Mutating a minibinder against the acetylase RimI

The target is ribosomal protein S18 acetylase RimI from Rubritalea, possibly just one domain of it: MHSFSNITIRPARASDLEWLDPFYESQMRPYVELTHEWDTAKFREYFAPEASSIIQEGGEDIGLLVVVEREDGFYIRDILLKPEWQGRGIGSHLLRQVLDRADRKGRQVRLRVLKGNPAIRLYHRLGFTEEEELENCYQLARLLRGV

The starting design is an 84-residue minibinder: MKEYTEKEILEKVKSFSKKSKEYVEKVIELKKKFKKSKGEGKEKYKKQLSDVVEDYLELGFDGGPQFMIVARFAKQRLEEVEAE

Backbone model:
Amino acid sequence: MHSFSNITIRPARASDLEWLDPFYESQMRPYVELTHEWDTAKFREYFAPEASSIIQEGGEDIGLLVVVEREDGFYIRDILLKPEWQGRGIGSHLLRQVLDRADRKGRQVRLRVLKGNPAIRLYHRLGFTEEEELENCYQLARLLRGV
Amino acid sequence: MKEYTEKEILEKVKSFSKKSKEYVEKVIELKKKFKKSKGEGKEKYKKQLSDVVEDYLELGFDGGPQFMIVARFAKQRLEEVEAE
């Protein structure tokens, strides 16, 4: 279970939208509705296969990883797992893989996190600091050493 | 966000993963041991509770609703222990 050797990622395809749309809603709606109304069309507009990866275990699709690579670094938009795969350390494993890749490329990493989300403590432990406070969230940045 | 009592969280986690339920039970157990202890025993259980909170951040982080609920409950119990 904690051996992550069977955890892989594959590029998303346009056809993944059919299962991703209801999946994304099931995982994100409870969080979004803590601060604002759910917009049923937003994920379909937001879905960018070129920035999206499907998380797999033994070839089975188990989640979504969205990392946007820009000139100024990586932007982590989503790390989501199907419920039966949650609570096993897979999310933090993948997060560390993204951070390791960014470090190898000399790139900063940014993300947004809702205020009150316990993940903020994990992000701080991994070297993220508050870059900007927004109305409902913080933008956190993991800067290069010495910056 | 909603703060859960021990009674409320135990009811809520019935539908969660086995590991999330185990973490909630461990948090409740460690706080109980802390309250029954004195001196070095209190520091021991405070440290163990802190370790459980940190472990769940690693294990439970995957963006699911279970993570939000359990992690917040655990952190609140640690804060209560630290305030004593």

The site centers on the target's Q86 to G89 loop and two helices, one carrying S92 and R96, the other P118, R121 and R125. Nonpolar side chains such as I79, L95 and L122 line part of it, and Y31 lies to one side. The binder meets this surface mainly with its third and fourth helices and the loop between them.

All structures and outcomes here are computed, and none has been checked by experiment. Each trial is compared with the parent, the best design up to that point.

The first trial pairs L59H with F67W. Binder L59, in the third helix, rests on target G87 and R88 and forms backbone hydrogen bonds with R88 and G89, while F67, in the fourth, lies against target P118 and A119. If we introduce both, what we see is looser predicted binding. The variant has no reliable bound position, so its contacts cannot be read. Either the polar histidine or the bulkier tryptophan could be responsible, and the parent stays.

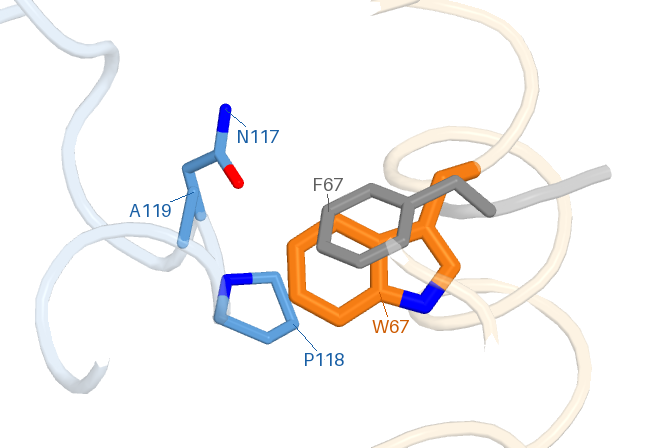
F67W near target N117, P118 and A119, with the old side chain gray, the new one orange and target residues blue. Dashes in these pictures mark polar contacts in a single prediction; the text counts only contacts that most of the models share.

Next is R72N, in the fourth helix, where the arginine hydrogen-bonds to the backbone of target G116. If I had to sum up the prediction in a word, it would be neutral. The asparagine gives up that bond and settles against target P118, suggesting that the bond is replaceable. We keep R72.

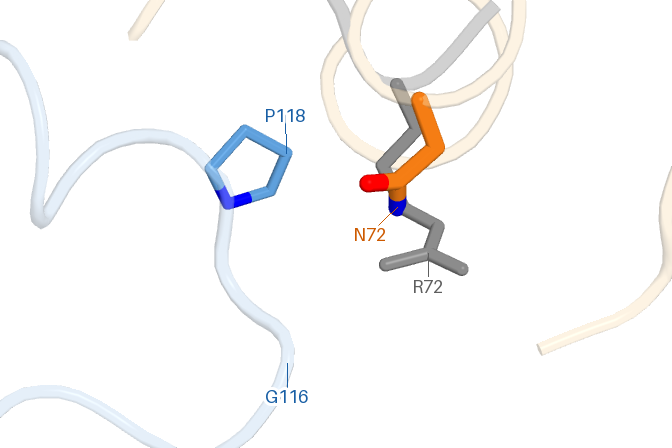
R72N beside target G116 and P118.

L57V shortens a third-helix side chain that lies against target P118 and R121. Once it is in place, the binder is predicted to hold the target more loosely, and no dependable docked arrangement emerges. Valine has less reach than leucine and suits helices less well, either of which might explain the loss. Leucine stays.

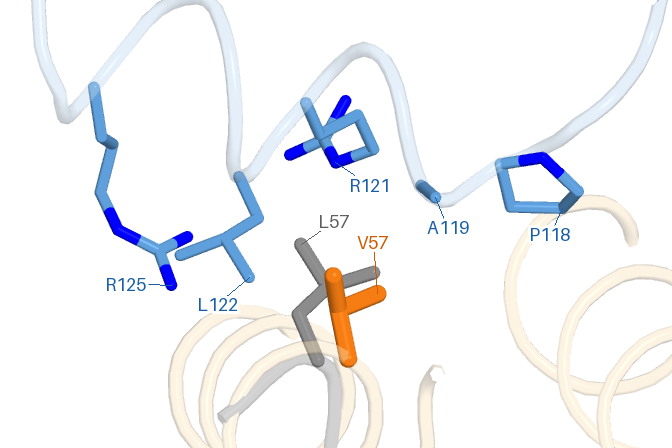
L57V among target P118, A119, R121, L122 and R125.

K75V replaces a fourth-helix lysine that only grazes target R121. With this mutation, we see much tighter predicted binding. Valine packs against R121, and binder E82 gains a salt bridge to the same arginine. Removing a positive charge from beside a positive target residue probably lets it settle against the binder. This variant becomes the parent.

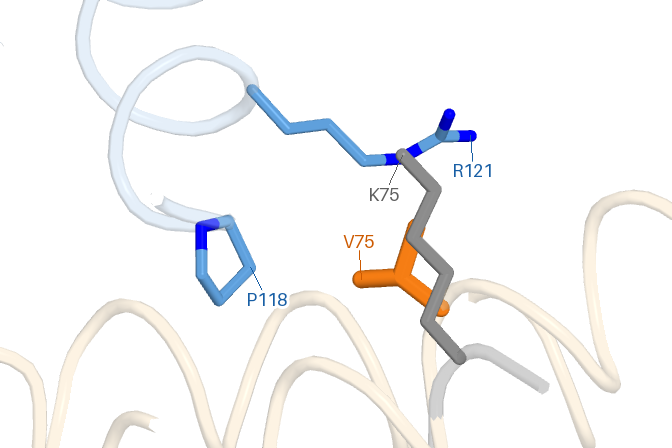
K75V near target P118 and R121.

One helical turn along, E79S changes a glutamate that also just brushes target R121. In a word, the prediction is neutral. Serine makes no lasting contact, and binder E54 stops packing against target R125. The glutamate seems too peripheral for its charge to matter much, and the parent is unchanged.

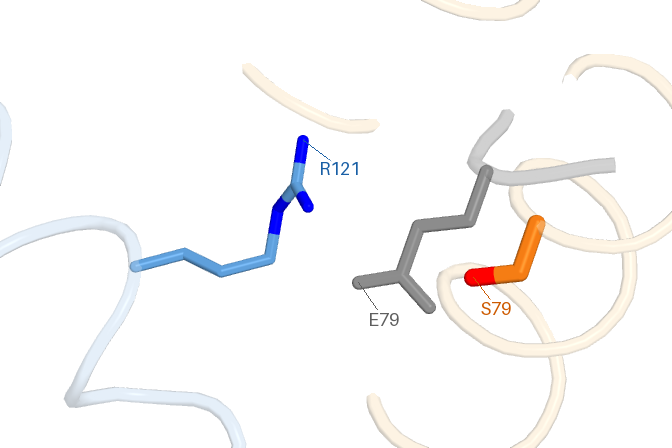
E79S near target R121.

E58D and A74M come together. Binder E58, in the third helix, forms salt bridges with target R96 and R125, packs against S92 and hydrogen-bonds to it through the backbone; A74, in the fourth, has no consistent target contact. With both installed, the binder is expected to bind more tightly. D58 keeps the bridges and hydrogen bond but loses the packing, and M74 stays off the target. The contacts do not explain the gain, and neither mutation can claim it alone. Both are carried forward.

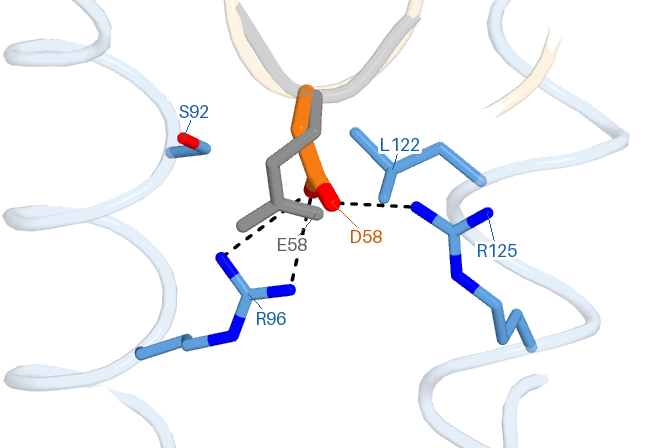
E58D with target S92, R96, L122 and R125.

E54D shortens another third-helix acid, which forms salt bridges with target R121 and R125 and leans on R125. Introducing it gives tighter predicted binding. Aspartate keeps those contacts and adds a hydrogen bond to R125 involving the backbone. Binder S50 now hydrogen-bonds to R121, although V75 slips off that arginine. The shorter acid may hold the arginines closer to the helix. This is the new parent.

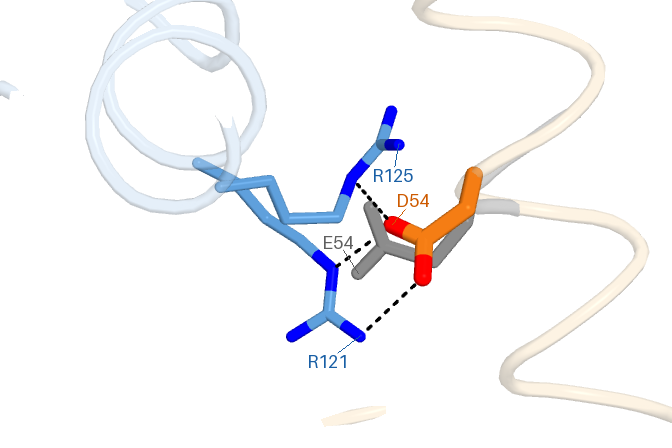
E54D beside target R121 and R125.

M68Y puts a ring where a fourth-helix methionine lies against target Y31 and N117. The one-word summary of the prediction is neutral. Tyrosine keeps both neighbors and also reaches target L34 and P118, while binder M1 picks up L34. Touching more of the target does not by itself improve a design, and M68 remains.

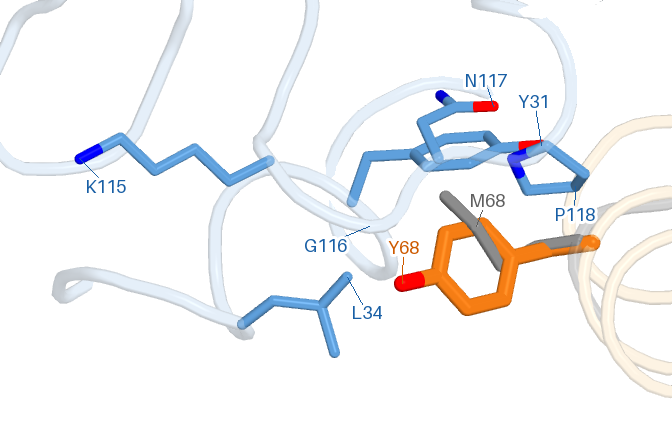
M68Y among target Y31, L34, N117 and P118.

The next trial combines L57M and D62R. Binder L57 sits on target P118 and R121. D62, in the connecting loop, nestles against target L81, Q86 and G91 and hydrogen-bonds to the backbone of G87 and G91. Once both are changed, the binder is predicted to bind more loosely. Methionine trades R121 for A119 and L122, arginine turns to target I79 and its backbone, and binder F67 loses P118. Abandoning the aspartate's hydrogen bonds is a plausible cost, though methionine may contribute. Neither is kept.

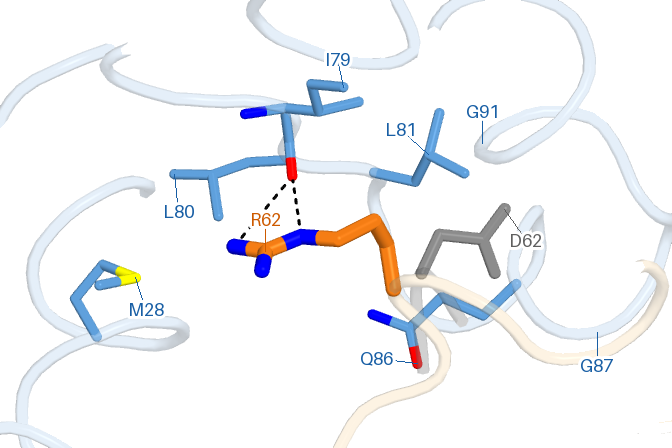
D62R near target I79, L81, Q86, G87 and G91.

G60N adds a side chain at the end of the third helix, where glycine skims target G87. If we introduce it, predicted binding holds steady. Asparagine likewise only skims G87; binder L78 gains contact with target R121, while L57 loses P118. There appears to be room here but little to gain, so glycine stays.

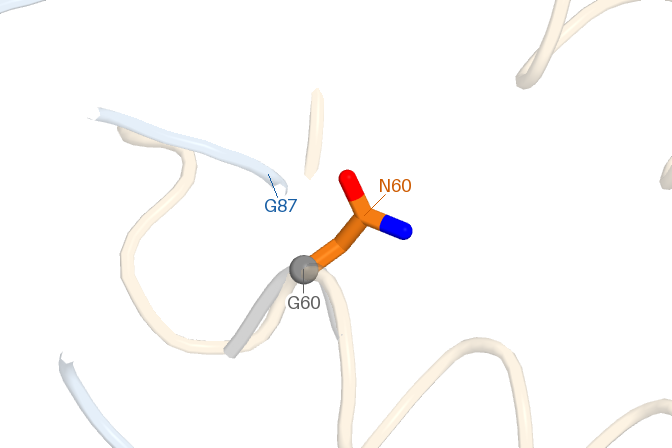
G60N beside target G87.

K18E is tried with M68R. Binder K18, in the second helix, has no regular target contact, and M68 touches target Y31 and N117. Summed up in a word, the prediction is better. E18 remains off the target, while R68 keeps methionine's partners and adds P118. Binder P65 gains target Y31, and F67 moves from P118 to Q86 and G87. Arginine's long chain can pack much as methionine does, but tyrosine also reached P118 without benefit, so the repacking nearby or the added negative charge may matter. Both mutations join the parent.

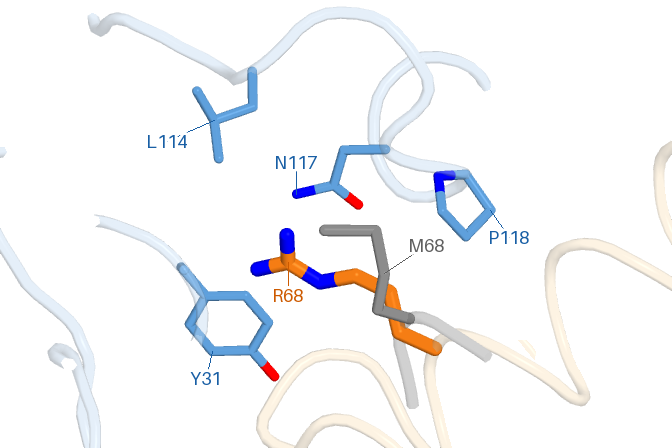
M68R among target Y31, L114, N117 and P118.

Now K19E accompanies L57A. Binder K19, in the second helix, has only a glancing contact with target H2, whereas L57 lies on P118 and R121. With this pair in place, the binder is expected to bind far more loosely. E19 merely brushes target G87, and A57 hardly reaches L122 and R125. Binder L78 loses R121, though D54 gains a backbone hydrogen bond with R125. Lost leucine packing would fit the valine result, but K19E may share the blame. The parent stands.

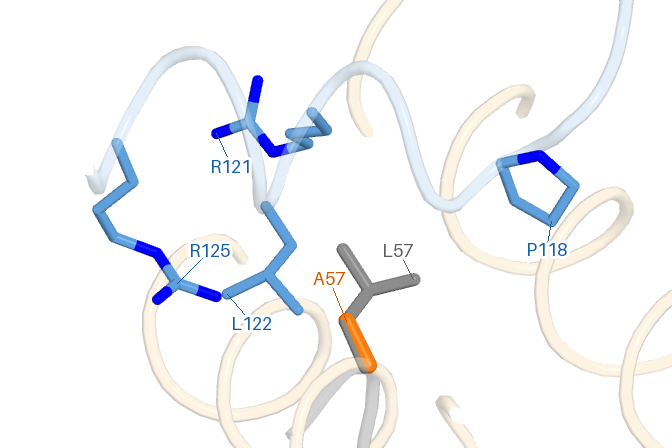
L57A near target P118, R121, L122 and R125.

D62L replaces the loop aspartate, which hydrogen-bonds to the backbone of target G87 and G91, with a nonpolar residue of similar shape. What we see is looser predicted binding. Leucine fits against target I79, L81 and G91 but makes no hydrogen bonds there. Binder F61 also loses I79, and R68 loses N117. The target's backbone probably needs a polar partner here, an acceptor that neither leucine nor arginine offers in its side chain. D62 is retained.

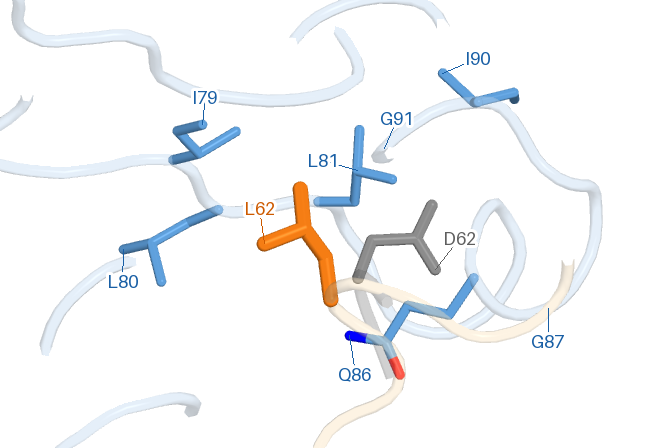
D62L among target I79, L81, Q86, G87 and G91.

S50Y and D54W put aromatic rings on the third helix, where S50 hydrogen-bonds to target R121 and D54 forms salt bridges with R121 and R125. The prediction, in brief, is much worse. Both rings lie against R125, and tryptophan also reaches L122, but the original polar contacts vanish. Binder D58 loses its bridge to R125 too, and P65 and F67 lose Y31 and Q86 respectively. Packing seems a poor substitute for pairing these charges, and both mutations are dropped.

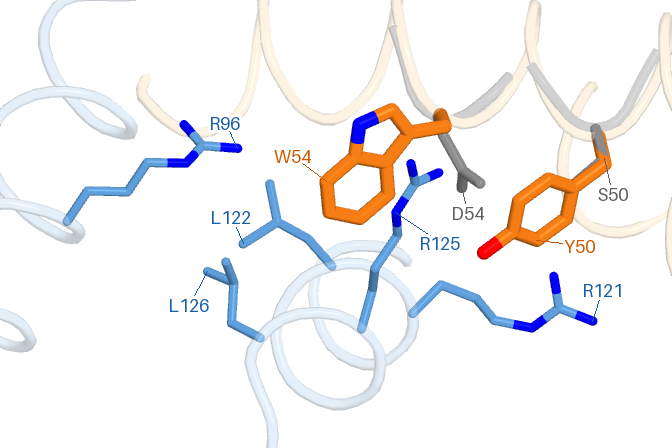
D54W and S50Y near target R96, R121, L122 and R125.

D58L and L59T alter adjacent residues. Binder D58 pairs with target R96 and R125, and L59 lies along the target's loop at G87 to G89. Once they are mutated, the binder is predicted to bind far more loosely, with no trustworthy placement on the target. Leucine cannot form salt bridges, and threonine may disturb the helix where it meets that loop. The effects cannot be separated, and the parent is kept.

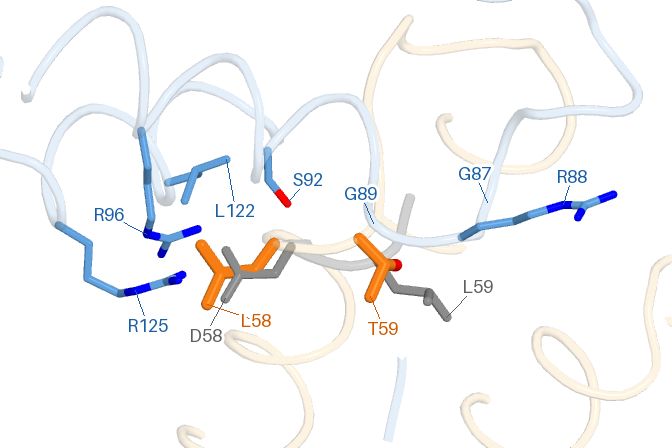
D58L and L59T, with the variant overlaid on the parent's pose, near target G87, R88, S92, R96 and R125.

D62L returns, this time with R72Y. Binder D62 hydrogen-bonds to the backbone of target G87 and G91, while R72 does so to G116 and packs on G116 and P118. Introducing the pair gives looser predicted binding. Leucine again sits against I79, L81 and G91, and tyrosine scarcely meets G116 and P118. Binder F61, P65 and F67 lose I79, Y31 and Q86 respectively. D62L alone could account for this, and tyrosine does not rescue it. Neither is carried forward.

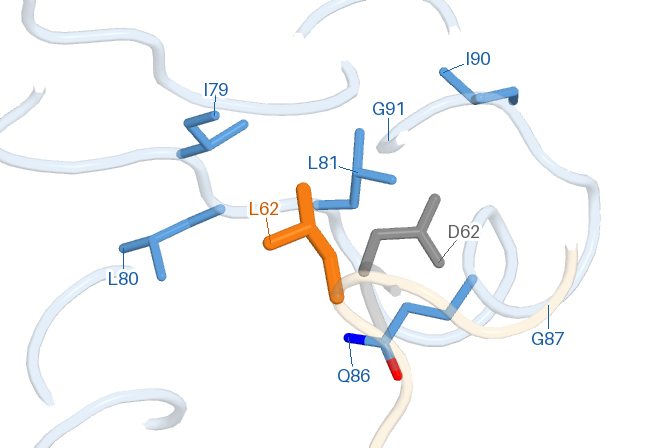
D62L with target I79, L81, Q86, G87 and G91.

F61Y adds a hydroxyl to the loop phenylalanine, which sits in a pocket formed by target I79, G91, S92, L95, A119, L122 and Y123. In a word, the prediction is neutral. Tyrosine keeps all these neighbors and hydrogen-bonds to Y123, perhaps just repaying the cost of burying a polar group. F61 stays.

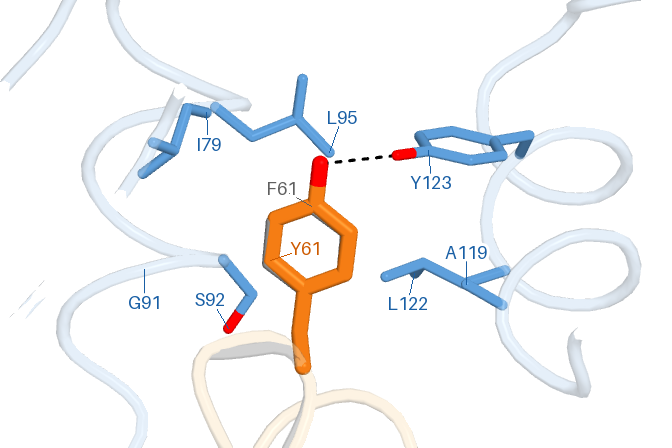
F61Y among target I79, G91, S92, L95, A119, L122 and Y123.

The best design carries K18E, E54D, E58D, M68R, A74M and K75V, and is predicted to bind far better than the start, with a confidently modelled interface: MKEYTEKEILEKVKSFSEKSKEYVEKVIELKKKFKKSKGEGKEKYKKQLSDVVDDYLDLGFDGGPQFRIVARFMVQRLEEVEAE

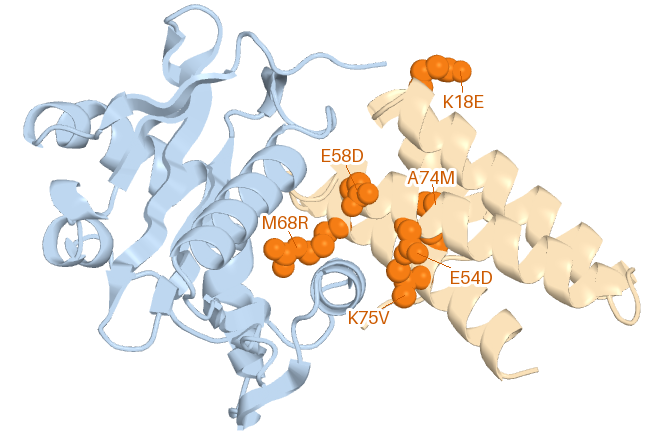
The final complex, with the target pale blue, the binder pale orange and side chains that differ from the start as orange spheres.

The predictions favor a binder that answers the target's R96, R121 and R125 with acids: aspartates at binder positions 54 and 58, supported by E82 and the small, polar S50. They favor valine over lysine at 75, beside target R121. The binder's loop does well with an aromatic ring at 61, either phenylalanine or tyrosine, and an aspartate at 62 to hydrogen-bond to the target's backbone. Leucine is preferred at 57, and L59 and F67 are worth keeping, although they were only changed in pairs. Position 68 accommodates several large side chains against target Y31, while 60, 72 and 79 each tolerate a small polar replacement.

The predictions argue against shrinking L57, restoring positive charge at 75, or exchanging the acids at 54, 58 and 62 for nonpolar bulk, with the evidence most direct at 62.